Researcher: The target is a helix-turn-helix transcriptional regulator from Bacillus, possibly a single domain of it: MEEKSTSRLEDERRKKGLKLKDVAKDLGIVPQLLNAIEKNRRSVSSQLALKIANYYSKPVEYFFMATRFETRSSKNE

The starting binder is a nanobody, numbered sequentially along its chain: DVQLQASGGGSVQAGGSLRLSCVASQNISNFNAVGWYRQVPGSQRERVALIIGDIPDYAGSVEGRFTISRDNAKNSIYLQMNNLKPEDSAVYYCRARGSREYWGQGTQVTVSS

Predicted complex (target, then binder):
């Protein structure tokens, strides 16, 4: 059987038997946003990425590519 | 099976403070999220504050006024509620989520103007 590609985030939620709407409620976001993040249709802020990683007790890099952290501007030099 | 016992509710005038406590029958460090929800009759339970991993996260309506904390040695979760407003009146429920979801019985908070 051909395995459908899923994100590590979706896999972790399903492995723990958690429903998408319940996880979204705990994270303080709408279920549609969590679904979009799980399906790689939306990027995630560094703040939300940390909250999600902490929710599952995994390091951020387990779920997310590390290159999505934003660098602070230095324009007032 | 996990039992959660919430206490510390009561009546207070607006501007006052209350401290809620929740004692778990098991080690609370095993849960992904622990914290507090509240419910006004006729409405759904709403999130007040959770500790997710080691990071507190608050609903916007209580940020700056409420502080959640945890004492793993006592298997306890606390909610310090300052500058209380009448709209904070509700039954407050302790919640823990790991592989399963657990709720306490609730404690009534009543804030009069």
């Amino acid at each position: 059987m051909e395995e459908k590609s899923t994100s590590r985030l979706e896999d972790e939620r399903r492995k723990k038997g958690l429903k998408l709407k319940d996880v979204a409620k705990d994270l303080g976001i709408v279920p549609q946003l969590l679904n979009a993040i799980e399906k790689n249709r939306r990027s995630v802020s560094s703040q939300l990425a940390l909250k999600i990683a902490n929710y599952y007790s995994k390091p951020v890099e387990y779920f997310f590519m590390a290159t999505r952290f934003e660098t602070r501007s230095s324009k007032n030099e | 099976d996990v039992q959660l016992q919430a206490s510390g509710g009561g009546s207070v005038q607006a501007g006052g403070s209350l401290r809620l406590s929740c004692v778990a029958s098991q080690n609370i460090s095993n849960f992904n999220a622990v914290g507090w929800y509240r419910q006004v009759p006729g409405s759904q339970r709403e999130r007040v504050a959770l500790i997710i991993g080691d990071i507190p996260d608050y609903a916007g309506s209580v940020e700056g006024r409420f502080t959640i904390s945890r004492d793993n040695a006592k298997n306890s979760i606390y909610l310090q509620m300052n500058n209380l407003k009448p709209e904070d009146s509700a039954v407050y429920y302790c919640r823990a989520r790991g592989s399963r979801e657990y709720w306490g019985q609730g404690t009534q908070v009543t804030v009069s103007s």

What is the site?

Modeller: It comprises the target's helical residues Lys16, Asp22, Asp26, Leu50, Lys51, Asn54 and Tyr55, with Gly17 and Leu18 in a loop. All structures and binding changes here come from prediction, not from the lab. Each variant is compared with the reference, the best design so far.

Researcher: I'm tempted to skip Asn32→Pro + Arg100→Pro, in CDR1 and CDR3. The start has no reliable pose to show what either residue touches. Would I miss a better binder?

Modeller: Yes, it is predicted to bind better and becomes the reference. Pro32 rests against the target's Tyr55, while Pro100 makes no lasting contact. Proline may stiffen the loops and suit the aromatic ring, but the substitutions can't be credited separately.

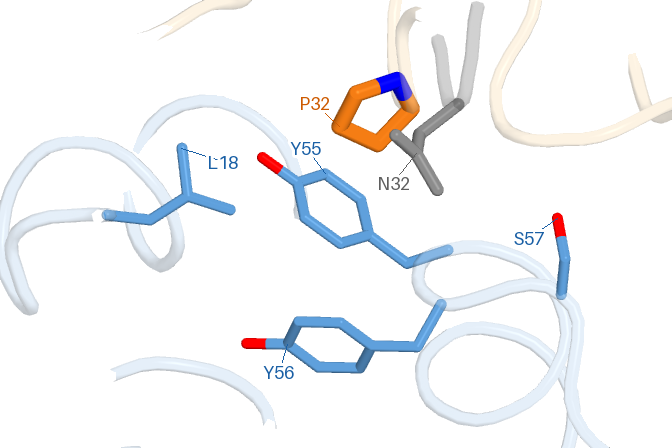
Asn32→Pro near the target's Leu18 and Tyr55, with the old side chain gray, the new one orange and target residues blue. In every panel, a dashed line is a polar contact in that particular model; the discussion ignores those that don't recur across predictions.

Researcher: CDR3's Arg97 lies against the target's Leu18, Asp22 and Asp26, forming salt bridges with both aspartates, and Gly98 grazes Leu18. Is Arg97→Tyr + Gly98→Asn likely to be stickier?

Modeller: No, it is predicted to be far less sticky. No dependable pose emerges, plausibly because tyrosine lacks the positive charge that pairs with the aspartates.

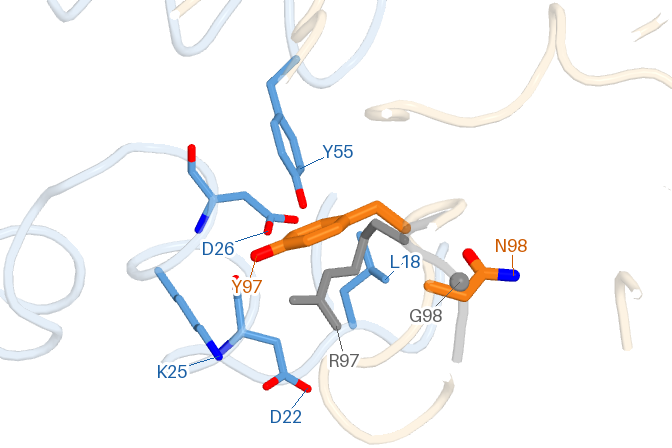
Arg97→Tyr + Gly98→Asn, overlaid on the reference pose, near the target's Leu18, Asp22 and Asp26.

Researcher: In CDR2, Ile52 packs against the target's Lys51 and Tyr55, and Gly53 brushes its Asn54. Is Ile52→Val + Gly53→Leu beneficial, detrimental or neutral?

Modeller: Strongly detrimental in the prediction, with the placement now uncertain. Valine may leave a gap, or leucine may crowd the loop.

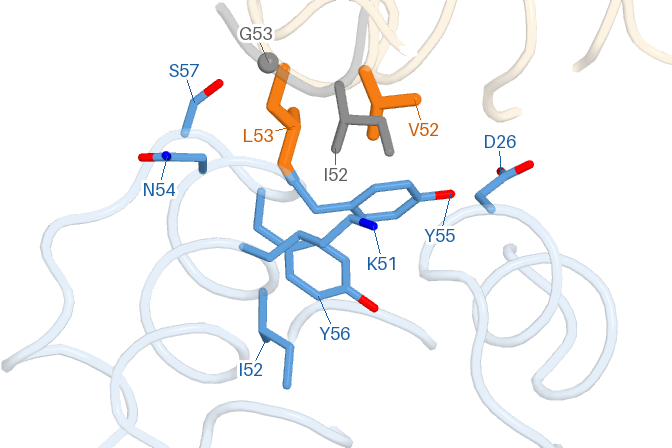
Ile52→Val + Gly53→Leu near the target's Lys51, Asn54 and Tyr55.

Researcher: Evaluate Leu50→Gly + Ile55→Thr in CDR2. The binder's Leu50 just reaches the target's Asp26, and Ile55 leans on the target's Asn54.

Modeller: Predicted affinity falls sharply, and the pose is unresolved. Both substitutions remove nonpolar surface, which probably weakens packing.

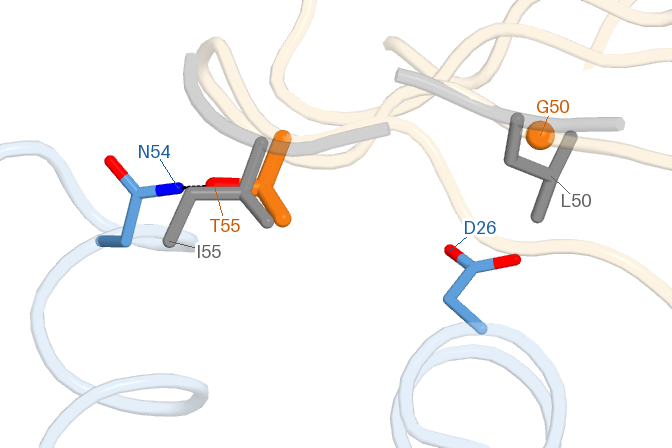
Leu50→Gly + Ile55→Thr near the target's Asp26 and Asn54.

Researcher: Pro32 sits on the target's Tyr55, with Gly53 skimming its Asn54. Could Pro32→Val + Gly53→Ser cost some grip?

Modeller: Yes, the modelled grip loosens greatly, leaving no trustworthy pose. Valine lacks proline's backbone restraint, and serine lacks glycine's freedom; either could matter.

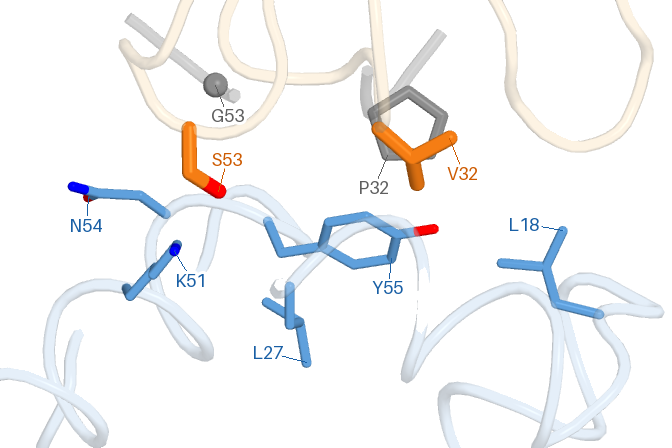
Pro32→Val + Gly53→Ser near the target's Asn54 and Tyr55.

Researcher: CDR2's Asp57 forms a salt bridge with the target's Lys51, as Arg97 does with its Asp22 and Asp26. Would dropping Asp57→Gln + Arg97→Met mean missing a better binder?

Modeller: No, drop it; predicted binding declines steeply. The binder finds no clear position, probably because neutral side chains can't sustain those bridges.

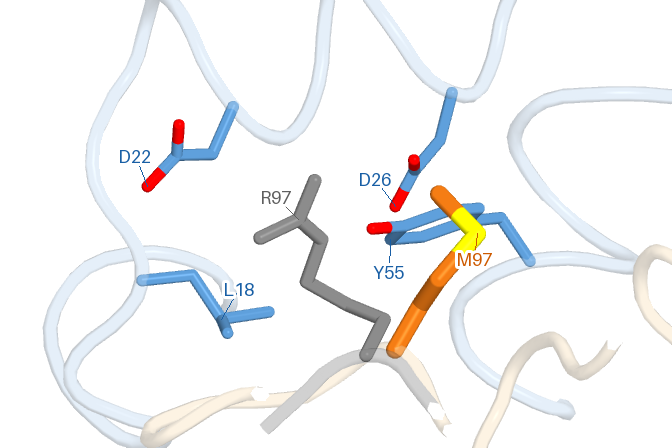
Arg97→Met, overlaid on the reference pose, near the target's Asp22 and Asp26.

Researcher: Gly98 lightly touches the target's Leu18, and Ser99 hydrogen-bonds to the backbone of its Gly17. Is Gly98→Asp + Ser99→Gly likely to be stickier?

Modeller: No, much less sticky by prediction, with no settled pose. Losing serine's hydroxyl may break that bond, and aspartate may sit poorly beside a leucine.

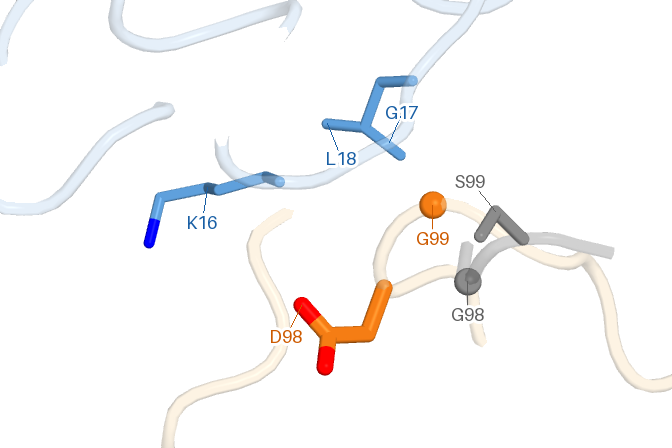
Gly98→Asp + Ser99→Gly, overlaid on the reference pose, near the target's Gly17 and Leu18.

Researcher: Choose a label for Ile52→Gln + Arg97→Met. Ile52 meets the target's Lys51 and Tyr55, and Arg97 its Leu18 and both aspartates.

Modeller: Detrimental, by a wide computed margin. The pose becomes unreliable, perhaps because one packing residue turns polar while the other loses its charge.

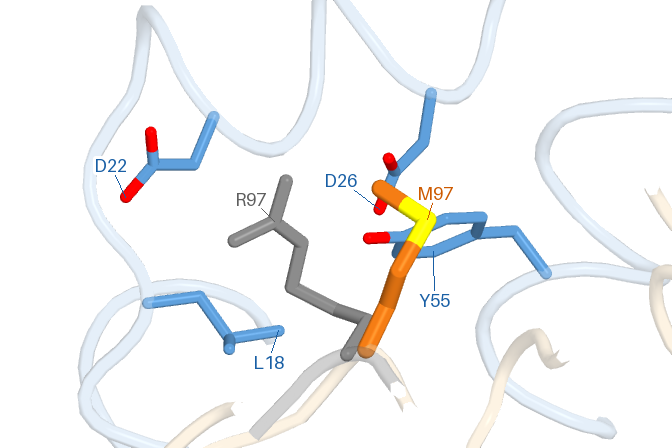
Arg97→Met, overlaid on the reference pose, near the target's Leu18, Asp22 and Asp26.

Researcher: How does Gly53→Asn + Gly98→Leu affect affinity? The glycines make glancing contact with the target's Asn54 and Leu18, respectively.

Modeller: Expected affinity drops heavily, and no convincing complex forms. A light contact needn't mean spare room: either loop may need glycine's size or backbone angles.

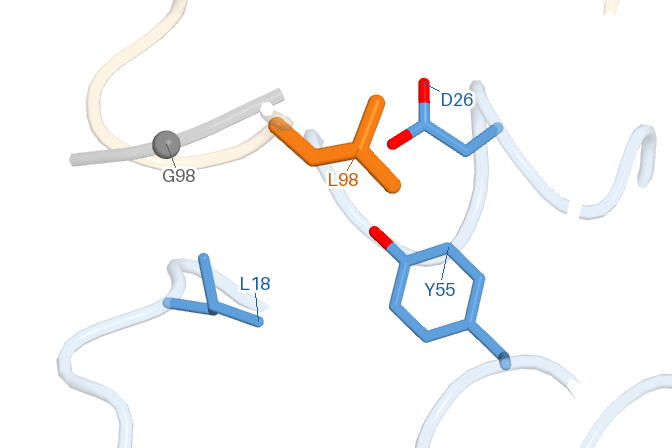
Gly98→Leu, overlaid on the reference pose, near the target's Leu18 and Tyr55.

Researcher: Could Ile52→Leu + Arg97→Phe loosen the grip? They replace the residues facing the target's Lys51 and Tyr55, and its Leu18, Asp22 and Asp26.

Modeller: Yes, severely in the model, which can't place the binder with confidence. Phenylalanine offers the aspartates no charge, so even the mild change at 52 can't be judged alone.

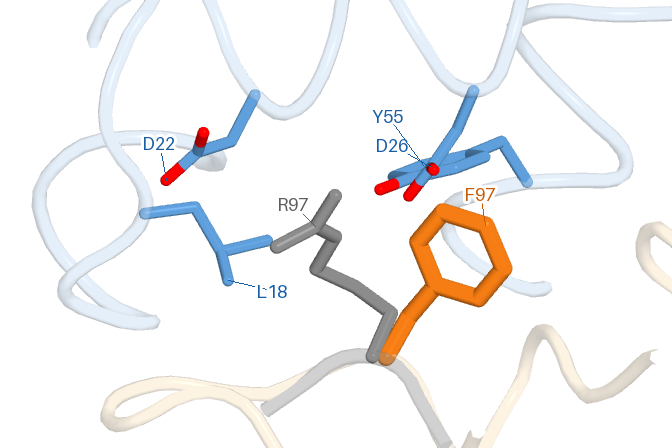
Arg97→Phe, overlaid on the reference pose, near the target's Asp22 and Asp26.

Researcher: CDR1's Ala33 packs against the target's Asp26, and CDR2's Asp54 grazes the target's Asn54. Would I miss a better binder by dropping Ala33→Arg + Asp54→Glu?

Modeller: No, predicted binding is far worse, without a firm pose. Arginine complements aspartate in charge, but may be too bulky where alanine fits.

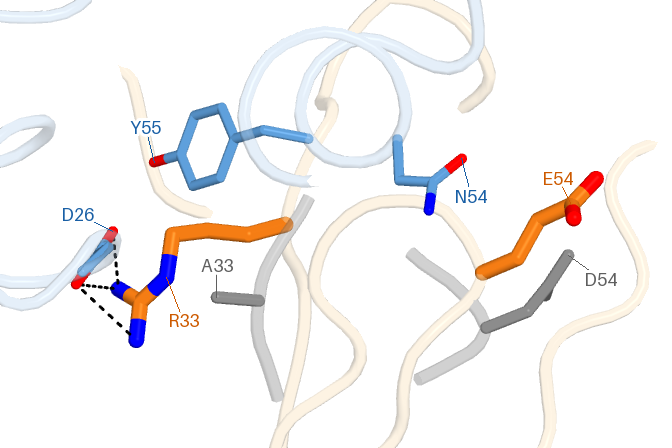
Ala33→Arg + Asp54→Glu near the target's Asp26 and Asn54.

Researcher: Is Pro32→Asn + Asp54→Gly likely to be stickier? Pro32 rests on the target's Tyr55, and Asp54 brushes the target's Asn54.

Modeller: No, the prediction is less sticky, and the pose doubtful. Restoring the original asparagine hints that Pro32 matters, though the new glycine could share the blame.

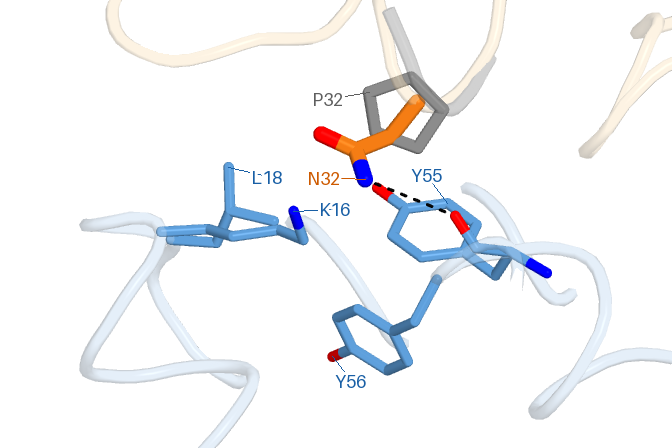
Pro32→Asn near the target's Leu18 and Tyr55.

Researcher: Label Val34→Met + Asp54→Glu. CDR1's Val34 has no lasting target contact, and Asp54 only skims the target's Asn54.

Modeller: Beneficial in the prediction, so this is the new reference. Met34 also makes no steady contact, while Glu54 gains a backbone hydrogen bond with the target's Asn54. The binder's Leu50 now packs against the target's Asp26 and Ile52 against its Asn54; Arg97 stops packing on Asp26 but keeps the salt bridge. Either substitution might reseat the loops. With Glu54 tolerated here, Arg33 looks the likelier cause of the earlier loss.

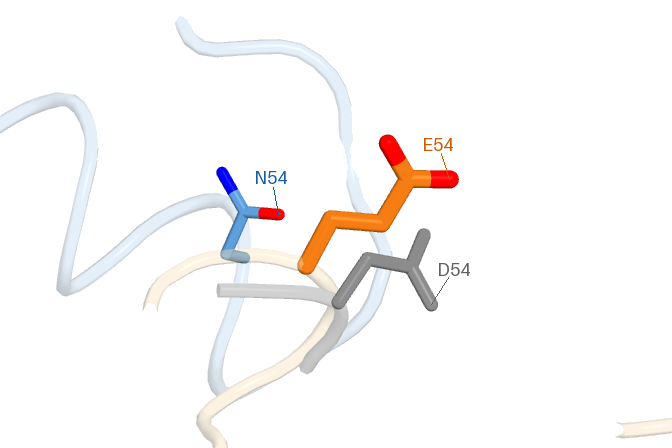
Asp54→Glu beside the target's Asn54.

Researcher: Evaluate Pro32→Asn + Arg97→His. Pro32 contacts the target's Tyr55, while Arg97 lies along its Leu18 and Asp22 and bridges both aspartates.

Modeller: Computed affinity decreases greatly, with no credible pose. Histidine is shorter and mostly neutral, so probably can't do arginine's job, and the proline is gone too.

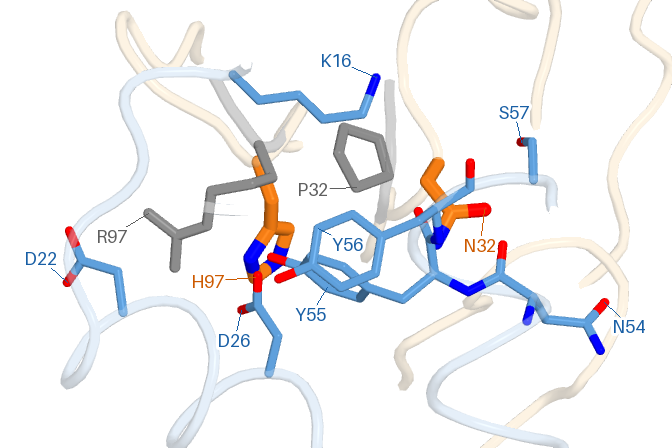
Pro32→Asn + Arg97→His, overlaid on the reference pose, near the target's Asp22, Asp26 and Tyr55.

Researcher: Could Pro32→Asn + Gly98→Leu cost grip? Pro32 leans on the target's Tyr55, and Gly98 just reaches its Leu18.

Modeller: Yes, much of the predicted grip goes, along with any definite pose. Both substitutions may disturb loop shape.

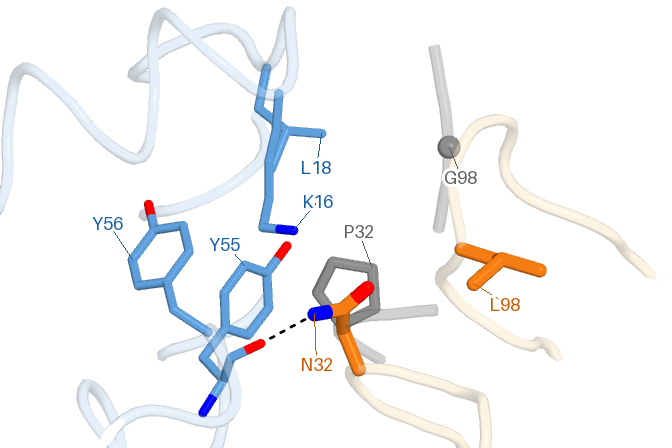
Pro32→Asn + Gly98→Leu near the target's Leu18 and Tyr55.

Researcher: I'm tempted to drop Pro32→Leu + Asp57→Glu, which alters the partners of the target's Tyr55 and Lys51. Would I miss a better binder?

Modeller: No, predicted binding is much worse. Yet Leu32 packs against the target's Lys16, Leu18, Tyr55 and Tyr56, Glu57 keeps the salt bridge, and the binder's Arg47 gains a hydrogen bond to the target's Lys25 backbone. Meanwhile, packing is lost between Ala33 and the target's Asp26, Ile52 and its Lys51, and Ile55 and its Asn54. The larger side chains may push the binder out of its seat.

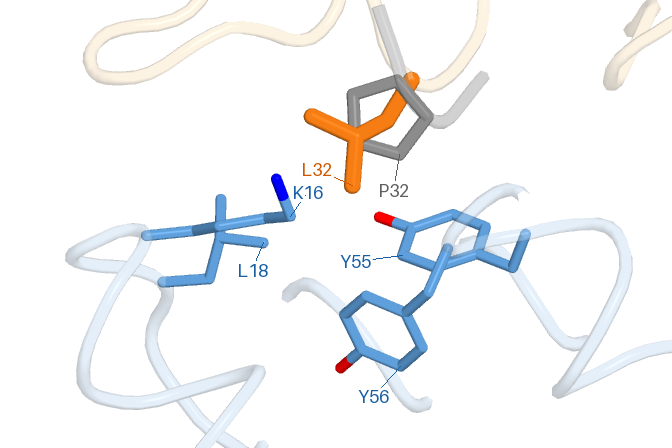
Pro32→Leu near the target's Lys16, Leu18, Tyr55 and Tyr56.

Researcher: Glu54 has its backbone hydrogen bond with the target's Asn54, and Gly98 grazes the target's Leu18. Is Glu54→Arg + Gly98→Pro likely to be stickier?

Modeller: No, it is expected to be far less sticky, and the pose is indeterminate. Proline may force an unsuitable bend in CDR3, or the charge reversal may unsettle CDR2.

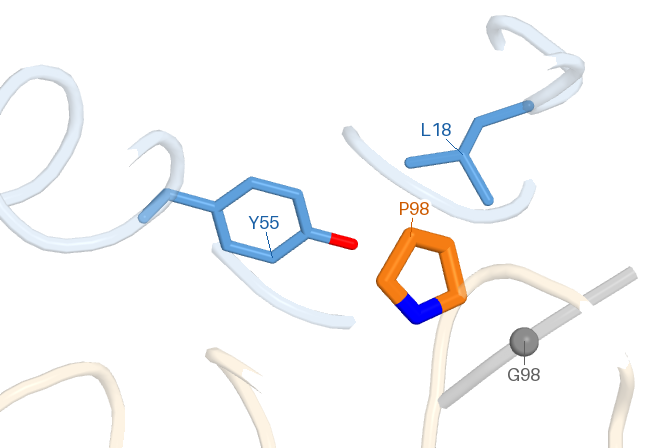
Gly98→Pro, overlaid on the reference pose, near the target's Leu18 and Tyr55.

Researcher: Which label fits Ser29→Asn + Pro56→Leu? CDR1's Ser29 brushes the target's Ser57, and CDR2's Pro56 has no consistent contact.

Modeller: Beneficial, as modelled, and it becomes the reference. Neither new residue steadily touches the target, so the contacts don't explain the gain.

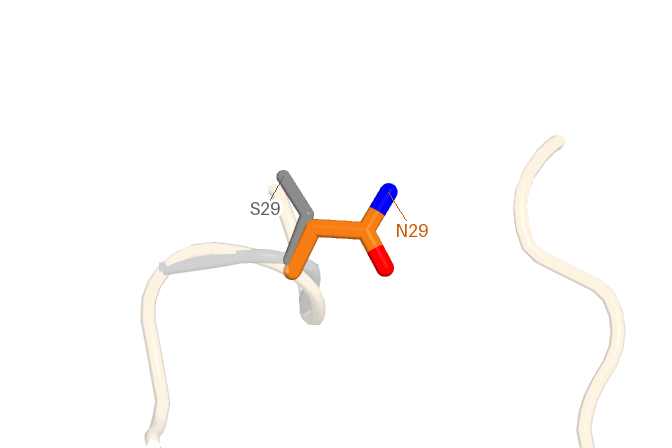
Ser29→Asn, with no target residue near enough to be drawn.

Researcher: Evaluate Ile55→Gln + Asp57→Thr. Ile55 now lies against the target's Leu50, Lys51 and Asn54, and Asp57 pairs with that lysine.

Modeller: Predicted affinity falls a long way, leaving no secure pose. Giving up both nonpolar packing and a salt bridge probably undermines CDR2's hold.

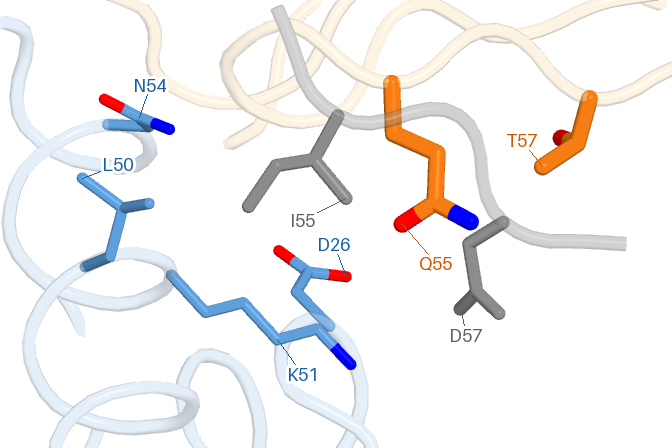
Ile55→Gln + Asp57→Thr near the target's Leu50, Lys51 and Asn54.

Researcher: Which design is best overall?

Modeller: The one carrying Ser29→Asn + Asn32→Pro + Val34→Met + Asp54→Glu + Pro56→Leu + Arg100→Pro. It is predicted to bind far better than the start, with a confidently modelled interface: DVQLQASGGGSVQAGGSLRLSCVASQNINNFPAMGWYRQVPGSQRERVALIIGEILDYAGSVEGRFTISRDNAKNSIYLQMNNLKPEDSAVYYCRARGSPEYWGQGTQVTVSS

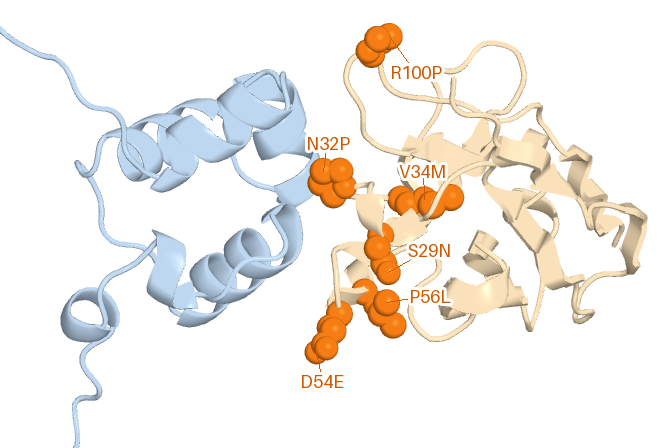
The final complex, with the target pale blue, the binder pale orange and side chains that differ from the start as orange spheres.

Researcher: What does this target want from a binder?

Modeller: The predictions favor complementary charges around close packing. The binder's Arg97 pairs with the target's Asp22 and Asp26, Arg95 also with Asp26, and Asp57 with Lys51. For packing, they favor Pro32 on the target's Tyr55, a small Ala33 against its Asp26, Ile52 on its Asn54 and Tyr55, and Ile55 on its Leu50, Lys51 and Asn54. The binder's Glu54 and Ser99 add hydrogen bonds, to the target's Asn54 and Gly17 backbone respectively.

They disfavor neutralizing binder positions 57 or 97, replacing Pro32, enlarging Ala33, Gly53 or Gly98, and shrinking the isoleucines or making them polar. Because substitutions come in pairs, these are patterns rather than isolated effects. The predicted gains all leave the salt-bridging residues, the isoleucines and those glycines in place.